The target is the response regulator MprA from Desulfovibrionaceae.

Target sequence: MTVKARILVVDDEDRFRQSLCRLLRAEGLTVDSAASGLDALNKLATNEFDVVLLDMRMPGMSGAETFTEIQLQGFDVETVCLTGHTSISDAMKLLHNGVFDYLLKPASMQEILDTVQRAMERKLLRHGEIGVSELLDGSGSR

Starting minibinder sequence: GLLEKAREELLILRNAPDKDFFYYYQKADKAIEDYEAEYNDEEAKRLFAEFASLLDAHFPKVIAAR

Here is the predicted structure of the unmutated complex.
């Protein structure tokens, strides 16, 4: 069983954000984007998402601050951090605080898709929407 | 310098296997952005035009492979 995740891409770099969204949509995913942490929080408050791809370095509200707000407001999403080498330690701290995983830029499309799938599966398992046997059937894709 | 790096990354992207396209797309994007930050000239426009055309050429392959 494959459930298509609803993705929010949060990144202040317009060209990267738009290209990533375009390619994720071509893969068959439902994707929206936000250019800032504040825009992301507004979209999370008004629309349903499953996975947030969250850039760590953004002007104004950082990725870490955005994740803190996601937790404080209780949004039911799995967060995957996209990080450059200079932000790795911050991303590792967020893993301790409940972020699903992080990916180093540049990340391949396969790495992104695999991580999104694993994040979606964790969400479904937490909700009781799939069981361990369904995860084992798809284990080669994780 | 910056121009050579941008040209090198574009060449790599042009020849990249489809599965690695987005990885090399990001590297070329960064190299072109670095050039654009220093020089807003006709070469920057040519670099970006080639870069954009590679994404456009790749997009139908993603759809077809889906």
């Amino acid at each position: 069983m494959t459930v298509k995740a609803r993705i929010l891409v949060v990144d202040d770099e317009d060209r990267f954000r738009q290209s990533l969204c375009r390619l994720l949509r071509a893969e068959g995913l439902t994707v929206d984007s936000a250019a800032s942490g504040l825009d992301a929080l507004n979209k999370l408050a008004t629309n349903e998402f499953d996975v947030v791809l969250l850039d760590m370095r953004m002007p104004g509200m950082s990725g870490a601050e955005t994740f803190t707000e996601i937790q404080l407001q209780g949004f039911d999403v799995e967060t995957v951090c996209l990080t450059g080498h200079t932000s790795i330690s911050d991303a590792m701290k967020l893993l301790h605080n409940g972020v699903f995983d992080y990916l180093l830029k540049p990340a391949s499309m396969q790495e992104i898709l695999d991580t999104v799938q694993r994040a979606m599966e964790r969400k479904l398992l937490r909700h009781g929407e799939i069981g361990v046997s369904e995860l084992l059937d798809g284990s080669g894709s994780r | 310098g910056l121009l050579e790096k941008a040209r090198e990354e574009l060449l790599i992207l042009r020849n990249a296997p489809d599965k690695d396209f987005f990885y090399y797309y990001q590297k070329a994007d960064k190299a072109i952005e670095d050039y654009e930050a220093e020089y807003n000239d006709e070469e920057a426009k040519r670099l970006f035009a080639e870069f954009a055309s590679l994404l456009d050429a790749h997009f139908p392959k993603v759809i077809a492979a889906r």

All structures and outcomes here came from computational prediction, and none was measured in an experiment.

The first mutant, F51Y+D56W+I63Q, was a poorer predicted binder than the starting design. All three positions lay on binder helix 3, where Phe51 had grazed target Arg15, Asp56 had formed a salt bridge with target Arg22, and Ile63 had rested against target Ala26. The mutant could not be placed reliably, so its new contacts were unknown. Losing the charge pair was one plausible cost.

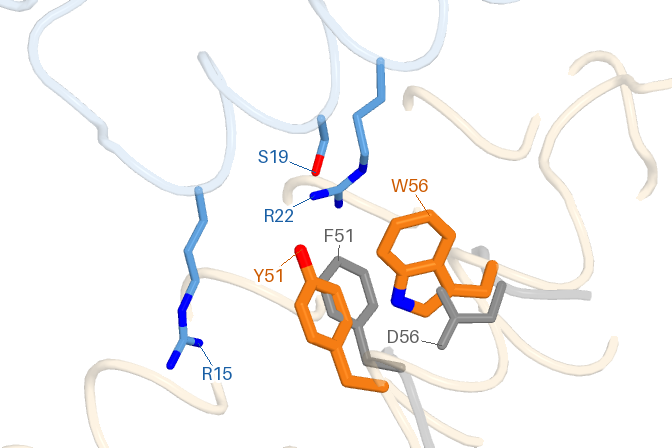
F51Y and D56W near target Arg15, Ser19 and Arg22, with old side chains in gray, new ones in orange and target residues in blue. Dashes in these pictures mark polar contacts in a single prediction; a bond that most other predictions lack is treated as absent in the text.

Y23A+D56L+F59D, also made from the start, was predicted to impair binding. Binder Tyr23, on helix 2, had covered target loop residues Pro106 and Ser108, while binder Phe59, on helix 3, had lain against target Arg22 and Ala26. Both rings went along with the acid at position 56, and no dependable pose remained to suggest which loss mattered most.

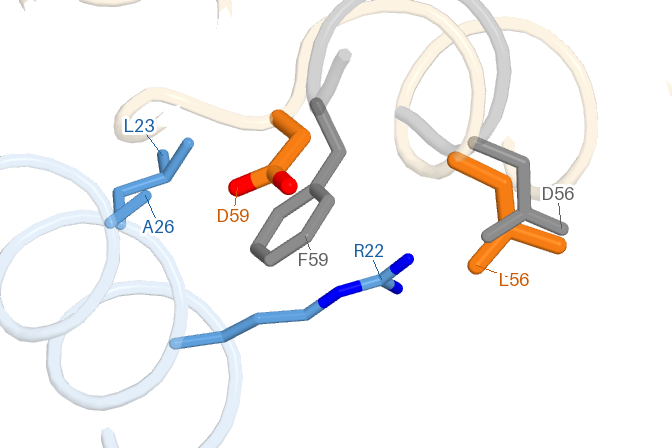
D56L and F59D, overlaid on the earlier pose, beside target Arg22, Leu23 and Ala26.

With V62E alone, predicted binding was weaker. Binder Val62, late in helix 3, had touched target Ala26 and Glu27. The glutamate's placement was uncertain, but it may have traded a small nonpolar contact for repulsion from the target's own acid.

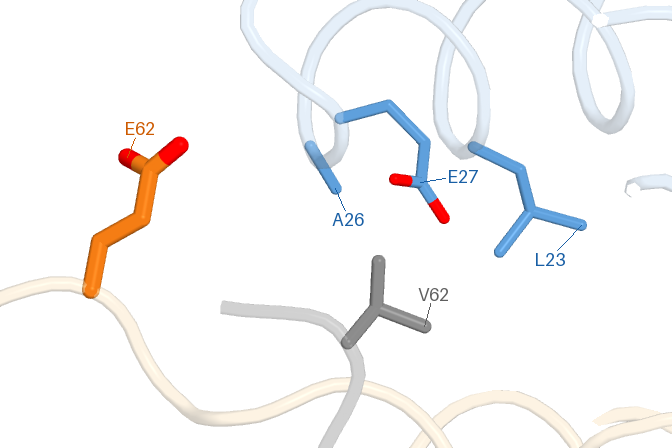
V62E, overlaid on the earlier pose, with target Leu23, Ala26 and Glu27.

F59E made a poorer predicted binder than the start, with no settled arrangement on the target. Glutamate could in principle pair with target Arg22, but in this background that possibility apparently did not make up for removing the ring from target Arg22 and Ala26.

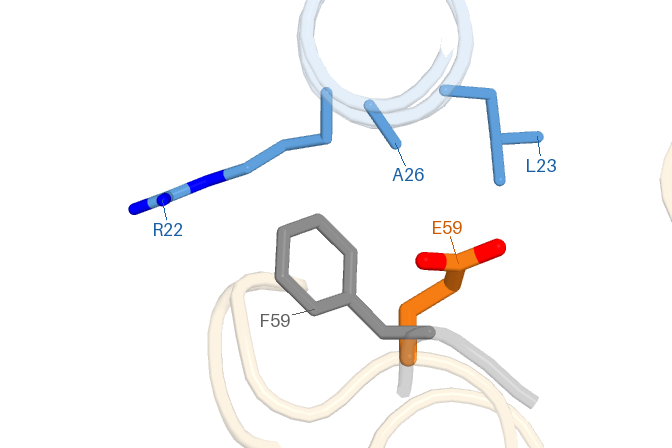
F59E beside target Arg22, Leu23 and Ala26.

Predicted binding was also weaker for F22N+D56Q+R66F. Binder Phe22, on helix 2, had nestled among target Phe16, Leu20, Leu23, Met109 and Ile112, a hydrophobic patch that would probably suit a small polar asparagine badly. The mutant also neutralized binder Asp56 and replaced the terminal Arg66, which had hydrogen bonded to the backbone of target Ala26 and leaned on target Glu27. Its pose was unresolved, and the effects could not be separated.

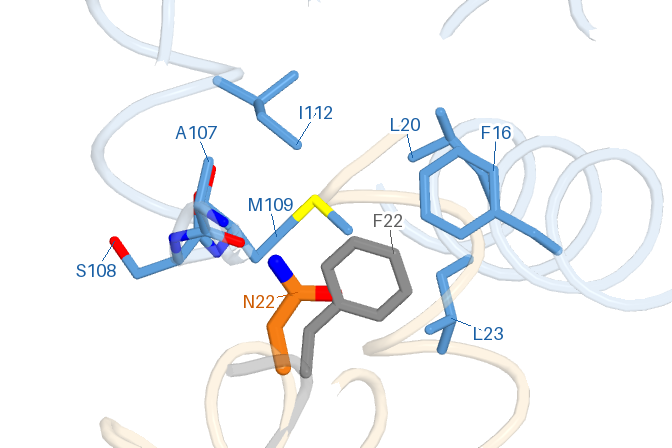
F22N, overlaid on the earlier pose, among target Phe16, Leu20, Leu23, Met109 and Ile112.

F51V+L55R+I63Y was predicted to impair binding. Binder Leu55, on helix 3, had sat against target Ser19, Arg22 and Leu23, so arginine there may have brought like charges together. Tyrosine also added bulk where binder Ile63 had met target Ala26, and valine shortened position 51. Without a trustworthy pose, none could be singled out.

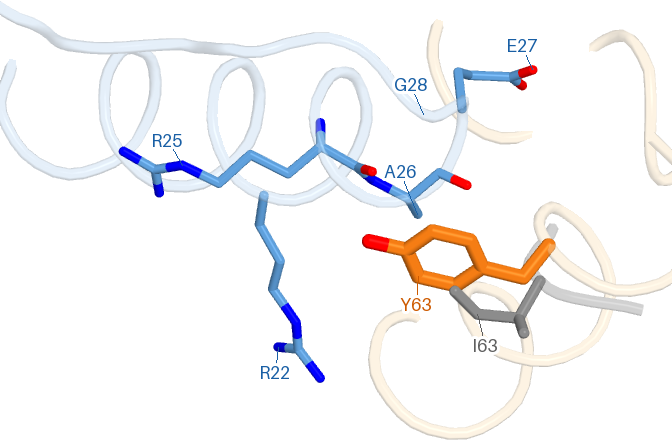
I63Y, overlaid on the earlier pose, near target Arg22, Ala26 and Glu27.

D29N weakened predicted binding. Binder Asp29, on helix 2, had made a salt bridge with target Arg15. Asparagine has nearly the same shape without the charge, so the result suggested that the charge mattered here, although the amide's own contacts could not be established.

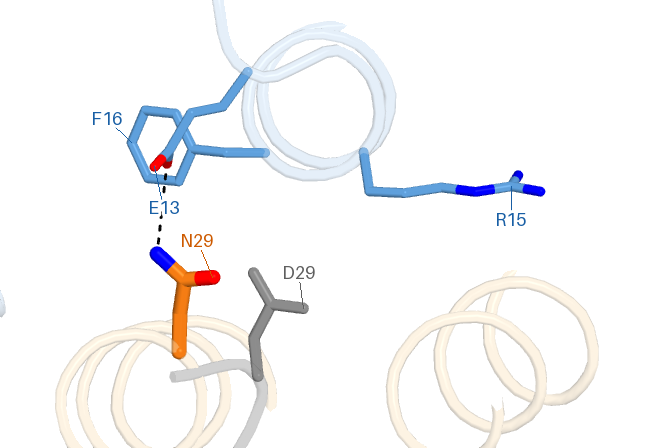
D29N with target Glu13, Arg15 and Phe16.

The E33M mutant was a poorer predicted binder too. Binder Glu33, on helix 2, had been close to target Glu13, and removing a like charge might have been expected to help. The old contacts did not explain the result, and the new ones were uncertain.

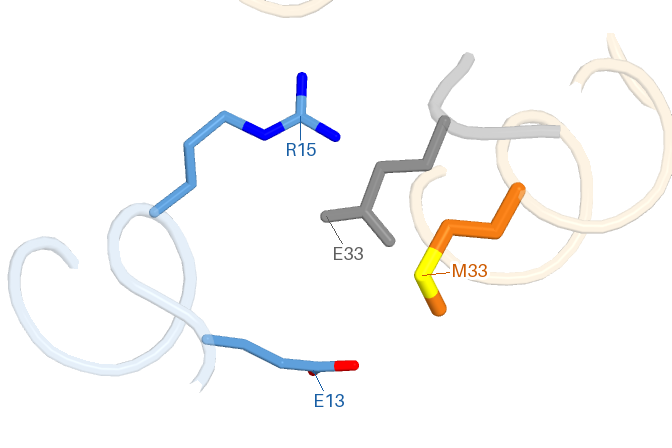
E33M near target Glu13 and Arg15.

For Q26L+F59H+R66Y, predicted binding was weaker and the pose was unclear. Binder Gln26, on helix 2, had fitted against target Phe16 and Pro106 while hydrogen bonding to the backbone of target Ala107. Leucine's side chain cannot make that bond, though the changes at binder positions 59 and 66, both near target Ala26, may also have contributed.

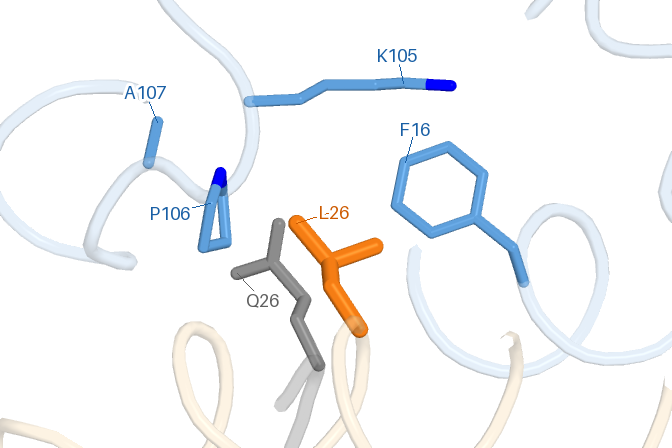
Q26L beside target Phe16, Pro106 and Ala107.

F22Y was predicted to impair binding. It added only a hydroxyl to the binder ring that had occupied the target's hydrophobic patch, yet the complex was no longer well defined. A likely reading was that the patch offered too little room, or no partner, for a buried polar group.

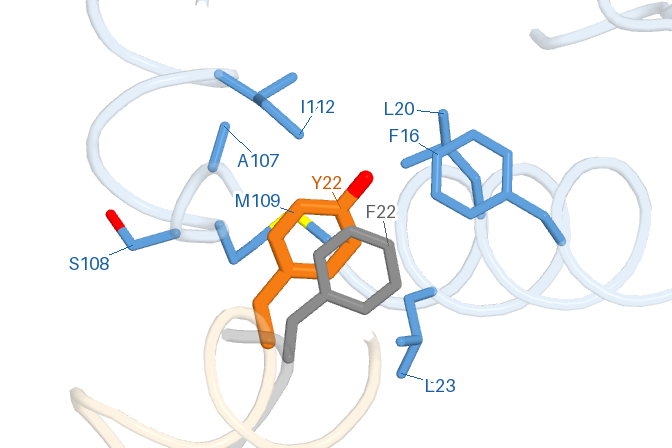
F22Y, overlaid on the earlier pose, among target Phe16, Leu20, Leu23, Met109 and Ile112.

I32E gave weaker predicted binding. Binder Ile32, on helix 2, had only brushed target Arg15, and putting an acid near that arginine produced no reliable pose. So slight a contact explained little, although the isoleucine may have helped hold the binder's own helices together.

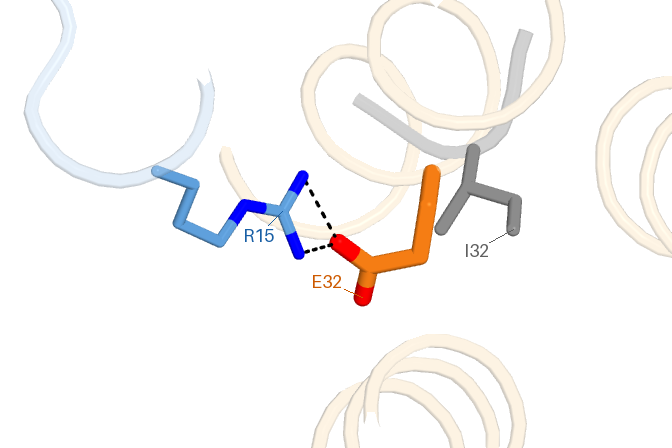
I32E next to target Arg15.

Q26V+F51D+F59S was another poorer predicted binder, with uncertain placement. Valine removed the amide that had reached the backbone of target Ala107, and serine removed the ring beside target Arg22 and Ala26. Aspartate also put a charge at the formerly hydrophobic binder position 51. Any of these could have been costly.

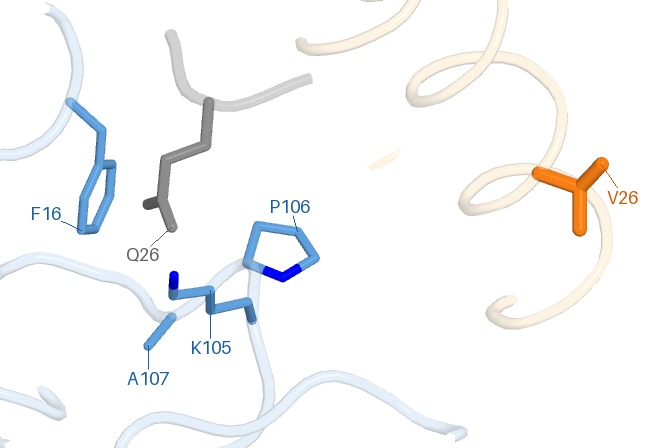
Q26V, overlaid on the earlier pose, with target Phe16, Pro106 and Ala107.

F22V+Q26M+F48L weakened predicted binding, leaving the start as the running best. Valine probably filled the target's hydrophobic patch less well than binder Phe22, and methionine lacked the amide of binder Gln26. On helix 3, leucine replaced the Phe48 ring that had lain against target Arg15. No clear pose emerged, so being nonpolar was apparently not enough for this set of side chains.

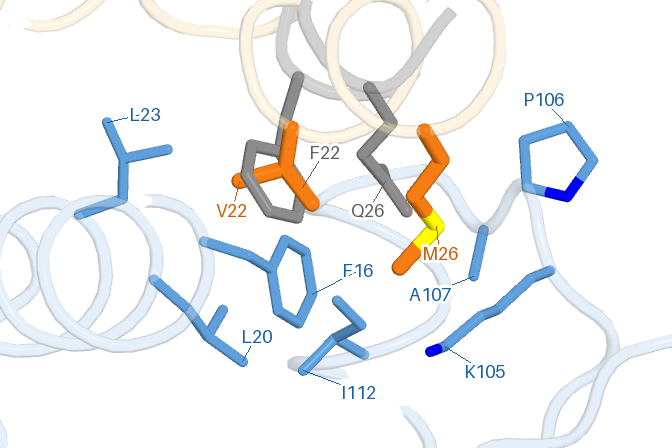
F22V and Q26M near target Phe16, Leu20, Leu23, Pro106 and Ala107.

With F51L, predicted binding was much stronger, and this mutant became the running best. Binder Phe51 had made only glancing contact with target Arg15, and Leu51 had no consistent target contact at all. Elsewhere, binder Phe22 gained contact with target Ser19, and binder Phe59 with target Leu23. Binder Tyr25 lost its hydrogen bond to target Ser19, binder Glu36 its salt bridge to target Arg15, and binder Leu55 its contact with target Leu23. These exchanges did not obviously explain so large a gain. The effect may have been indirect, with leucine letting the binder's helices settle together more favorably.

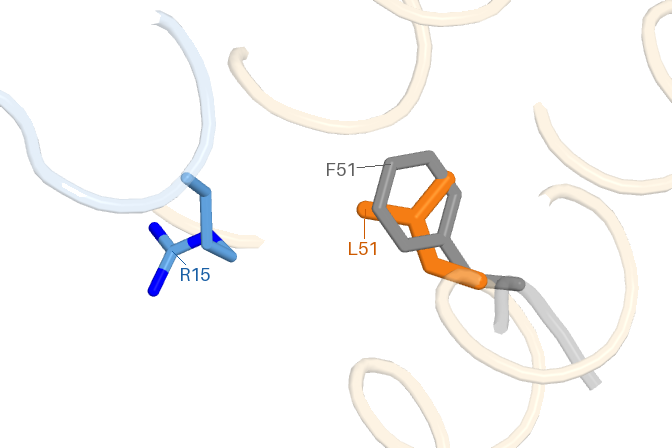
F51L beside target Arg15.

Adding F22Y+Y23L+E33L to the F51L design made a far poorer predicted binder, which could not be positioned with confidence. Tyrosine again brought a hydroxyl to the target's hydrophobic patch, and leucine replaced the binder Tyr23 ring on target Pro106. In this background, binder Glu33 had also formed a salt bridge with target Arg15 while remaining near target Glu13, so replacing it removed an attraction as well as a possible repulsion.

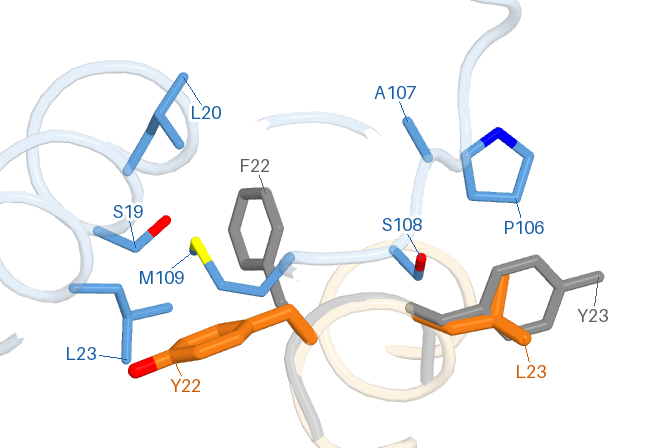
F22Y and Y23L, overlaid on the earlier pose, near target Leu20, Leu23, Pro106 and Met109.

F48W, on the same running best, was predicted to impair binding severely. Binder Phe48 had rested against target Arg15. Tryptophan often stacks well with arginine, but its larger ring system may not have fitted here, and the pose was too uncertain to check.

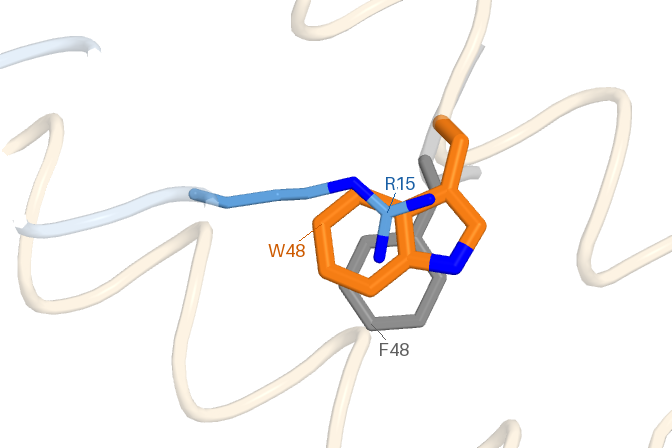
F48W next to target Arg15.

Predicted binding was much weaker when Q26V alone was added to the running best. This isolated binder position 26, which had previously changed only alongside others. Valine's contacts were unresolved, but it cannot replace glutamine's hydrogen bond to the backbone of target Ala107 and probably reached less far toward target Phe16 and Pro106. Its branched shape also tends to suit helices less well.

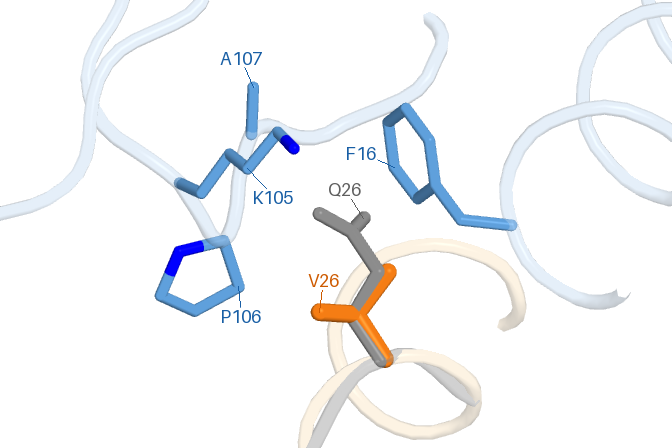
Q26V, overlaid on the earlier pose, beside target Phe16, Lys105, Pro106 and Ala107.

A52D+F59E+R66N was predicted to improve binding greatly, and all three mutations joined F51L in the running best. On binder helix 3, Ala52 had lacked a lasting target contact, whereas Asp52 formed a salt bridge with target Arg15. Binder Glu59 gave up the old ring's contacts with target Leu23 and Ala26, but stayed against target Arg22 and made a salt bridge with it. Binder Arg66 had no longer engaged the target steadily in the F51L design, while Asn66 hydrogen bonded to the backbone of target Ala26 and touched target Glu27.

Binder Leu55 also regained target Leu23, and binder Val62 regained target Ala26 and Glu27, while binder Glu33 lost its salt bridge to target Arg15. Better charge pairing with the two arginines was a plausible reason for the gain, but no single mutation could be credited. F59E alone had weakened predicted binding in the starting design, so either its effect depended on the surrounding sequence or its companions outweighed its cost.

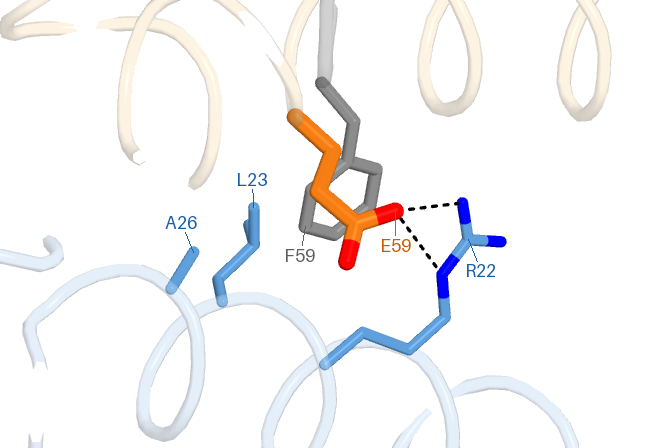
F59E with target Arg22, Leu23 and Ala26.

Y25E+F48W+L55F was a far poorer predicted binder than this new running best. On binder helix 2, Glu25 hydrogen bonded to target Ser19, where tyrosine had simply rested, and binder Trp48 kept the contact with target Arg15. Binder Phe55 still met target Ser19 and Arg22 and added a backbone hydrogen bond to the latter, but lost target Leu23. Binder His58 gained a backbone hydrogen bond to target Arg22, and binder Pro60 came against target Arg22 and Leu23. Meanwhile, binder Tyr23 lost contact with target Ser108, binder Asp29 no longer lay against target Arg15, and binder Asp56 lost its salt bridge to target Arg22. The larger rings may have shifted helix 3, creating new contacts at the expense of more useful ones.

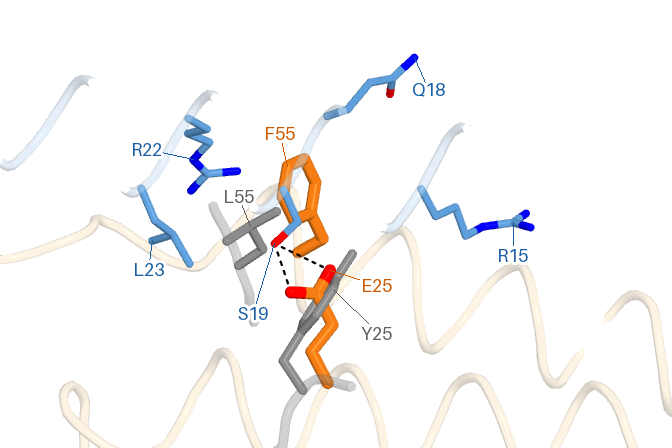
L55F and Y25E near target Arg15, Ser19, Arg22 and Leu23.

The best design overall was therefore F51L+A52D+F59E+R66N, with much stronger predicted binding than the start and a confidently modelled interface.

Final sequence: GLLEKAREELLILRNAPDKDFFYYYQKADKAIEDYEAEYNDEEAKRLFAELDSLLDAHEPKVIAAN

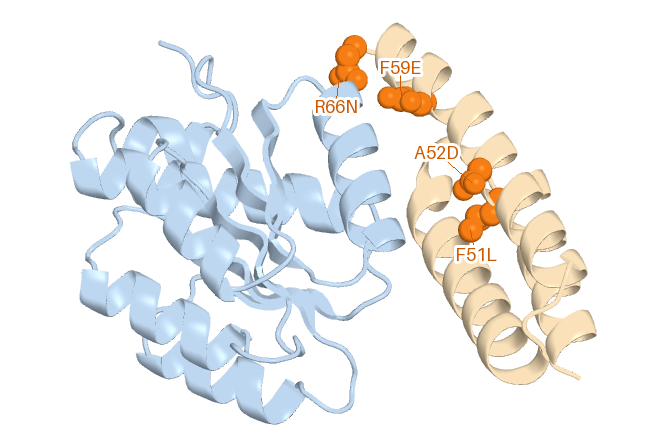
The whole final complex, with the target in pale blue, the binder in pale orange and side chains that differ from the start as orange spheres.

Against this target, the predictions favored a hydrophobic anchor with polar contacts around it. On binder helix 2, that meant phenylalanine at 22 for the patch formed by target Phe16, Leu20, Leu23, Met109 and Ile112, and glutamine at 26 to reach the backbone of target Ala107. Binder Tyr23 covered the neighboring target loop, though it was never varied alone.

The favored design surrounded the target's two arginines with acids: binder Asp29 and Asp52, together with the Phe48 ring, at target Arg15, and binder Asp56 and Glu59 at target Arg22. Binder Leu55, Val62 and Ile63 supplied aliphatic contacts along the target helix from Ser19 to Glu27, and binder Asn66 added a hydrogen bond to its backbone. Leucine was strongly preferred to phenylalanine at binder position 51, despite having no steady contact with the target.

The predictions argued against adding a hydroxyl at binder position 22, using valine at 26, enlarging the ring at 48, or swapping the acids at 29 and 33 for asparagine and methionine. They also gave no support to adding negative charge indiscriminately: glutamate was disfavored at 32 and 62, and at 59 it was favored only as part of the combination with Leu51, Asp52 and Asn66.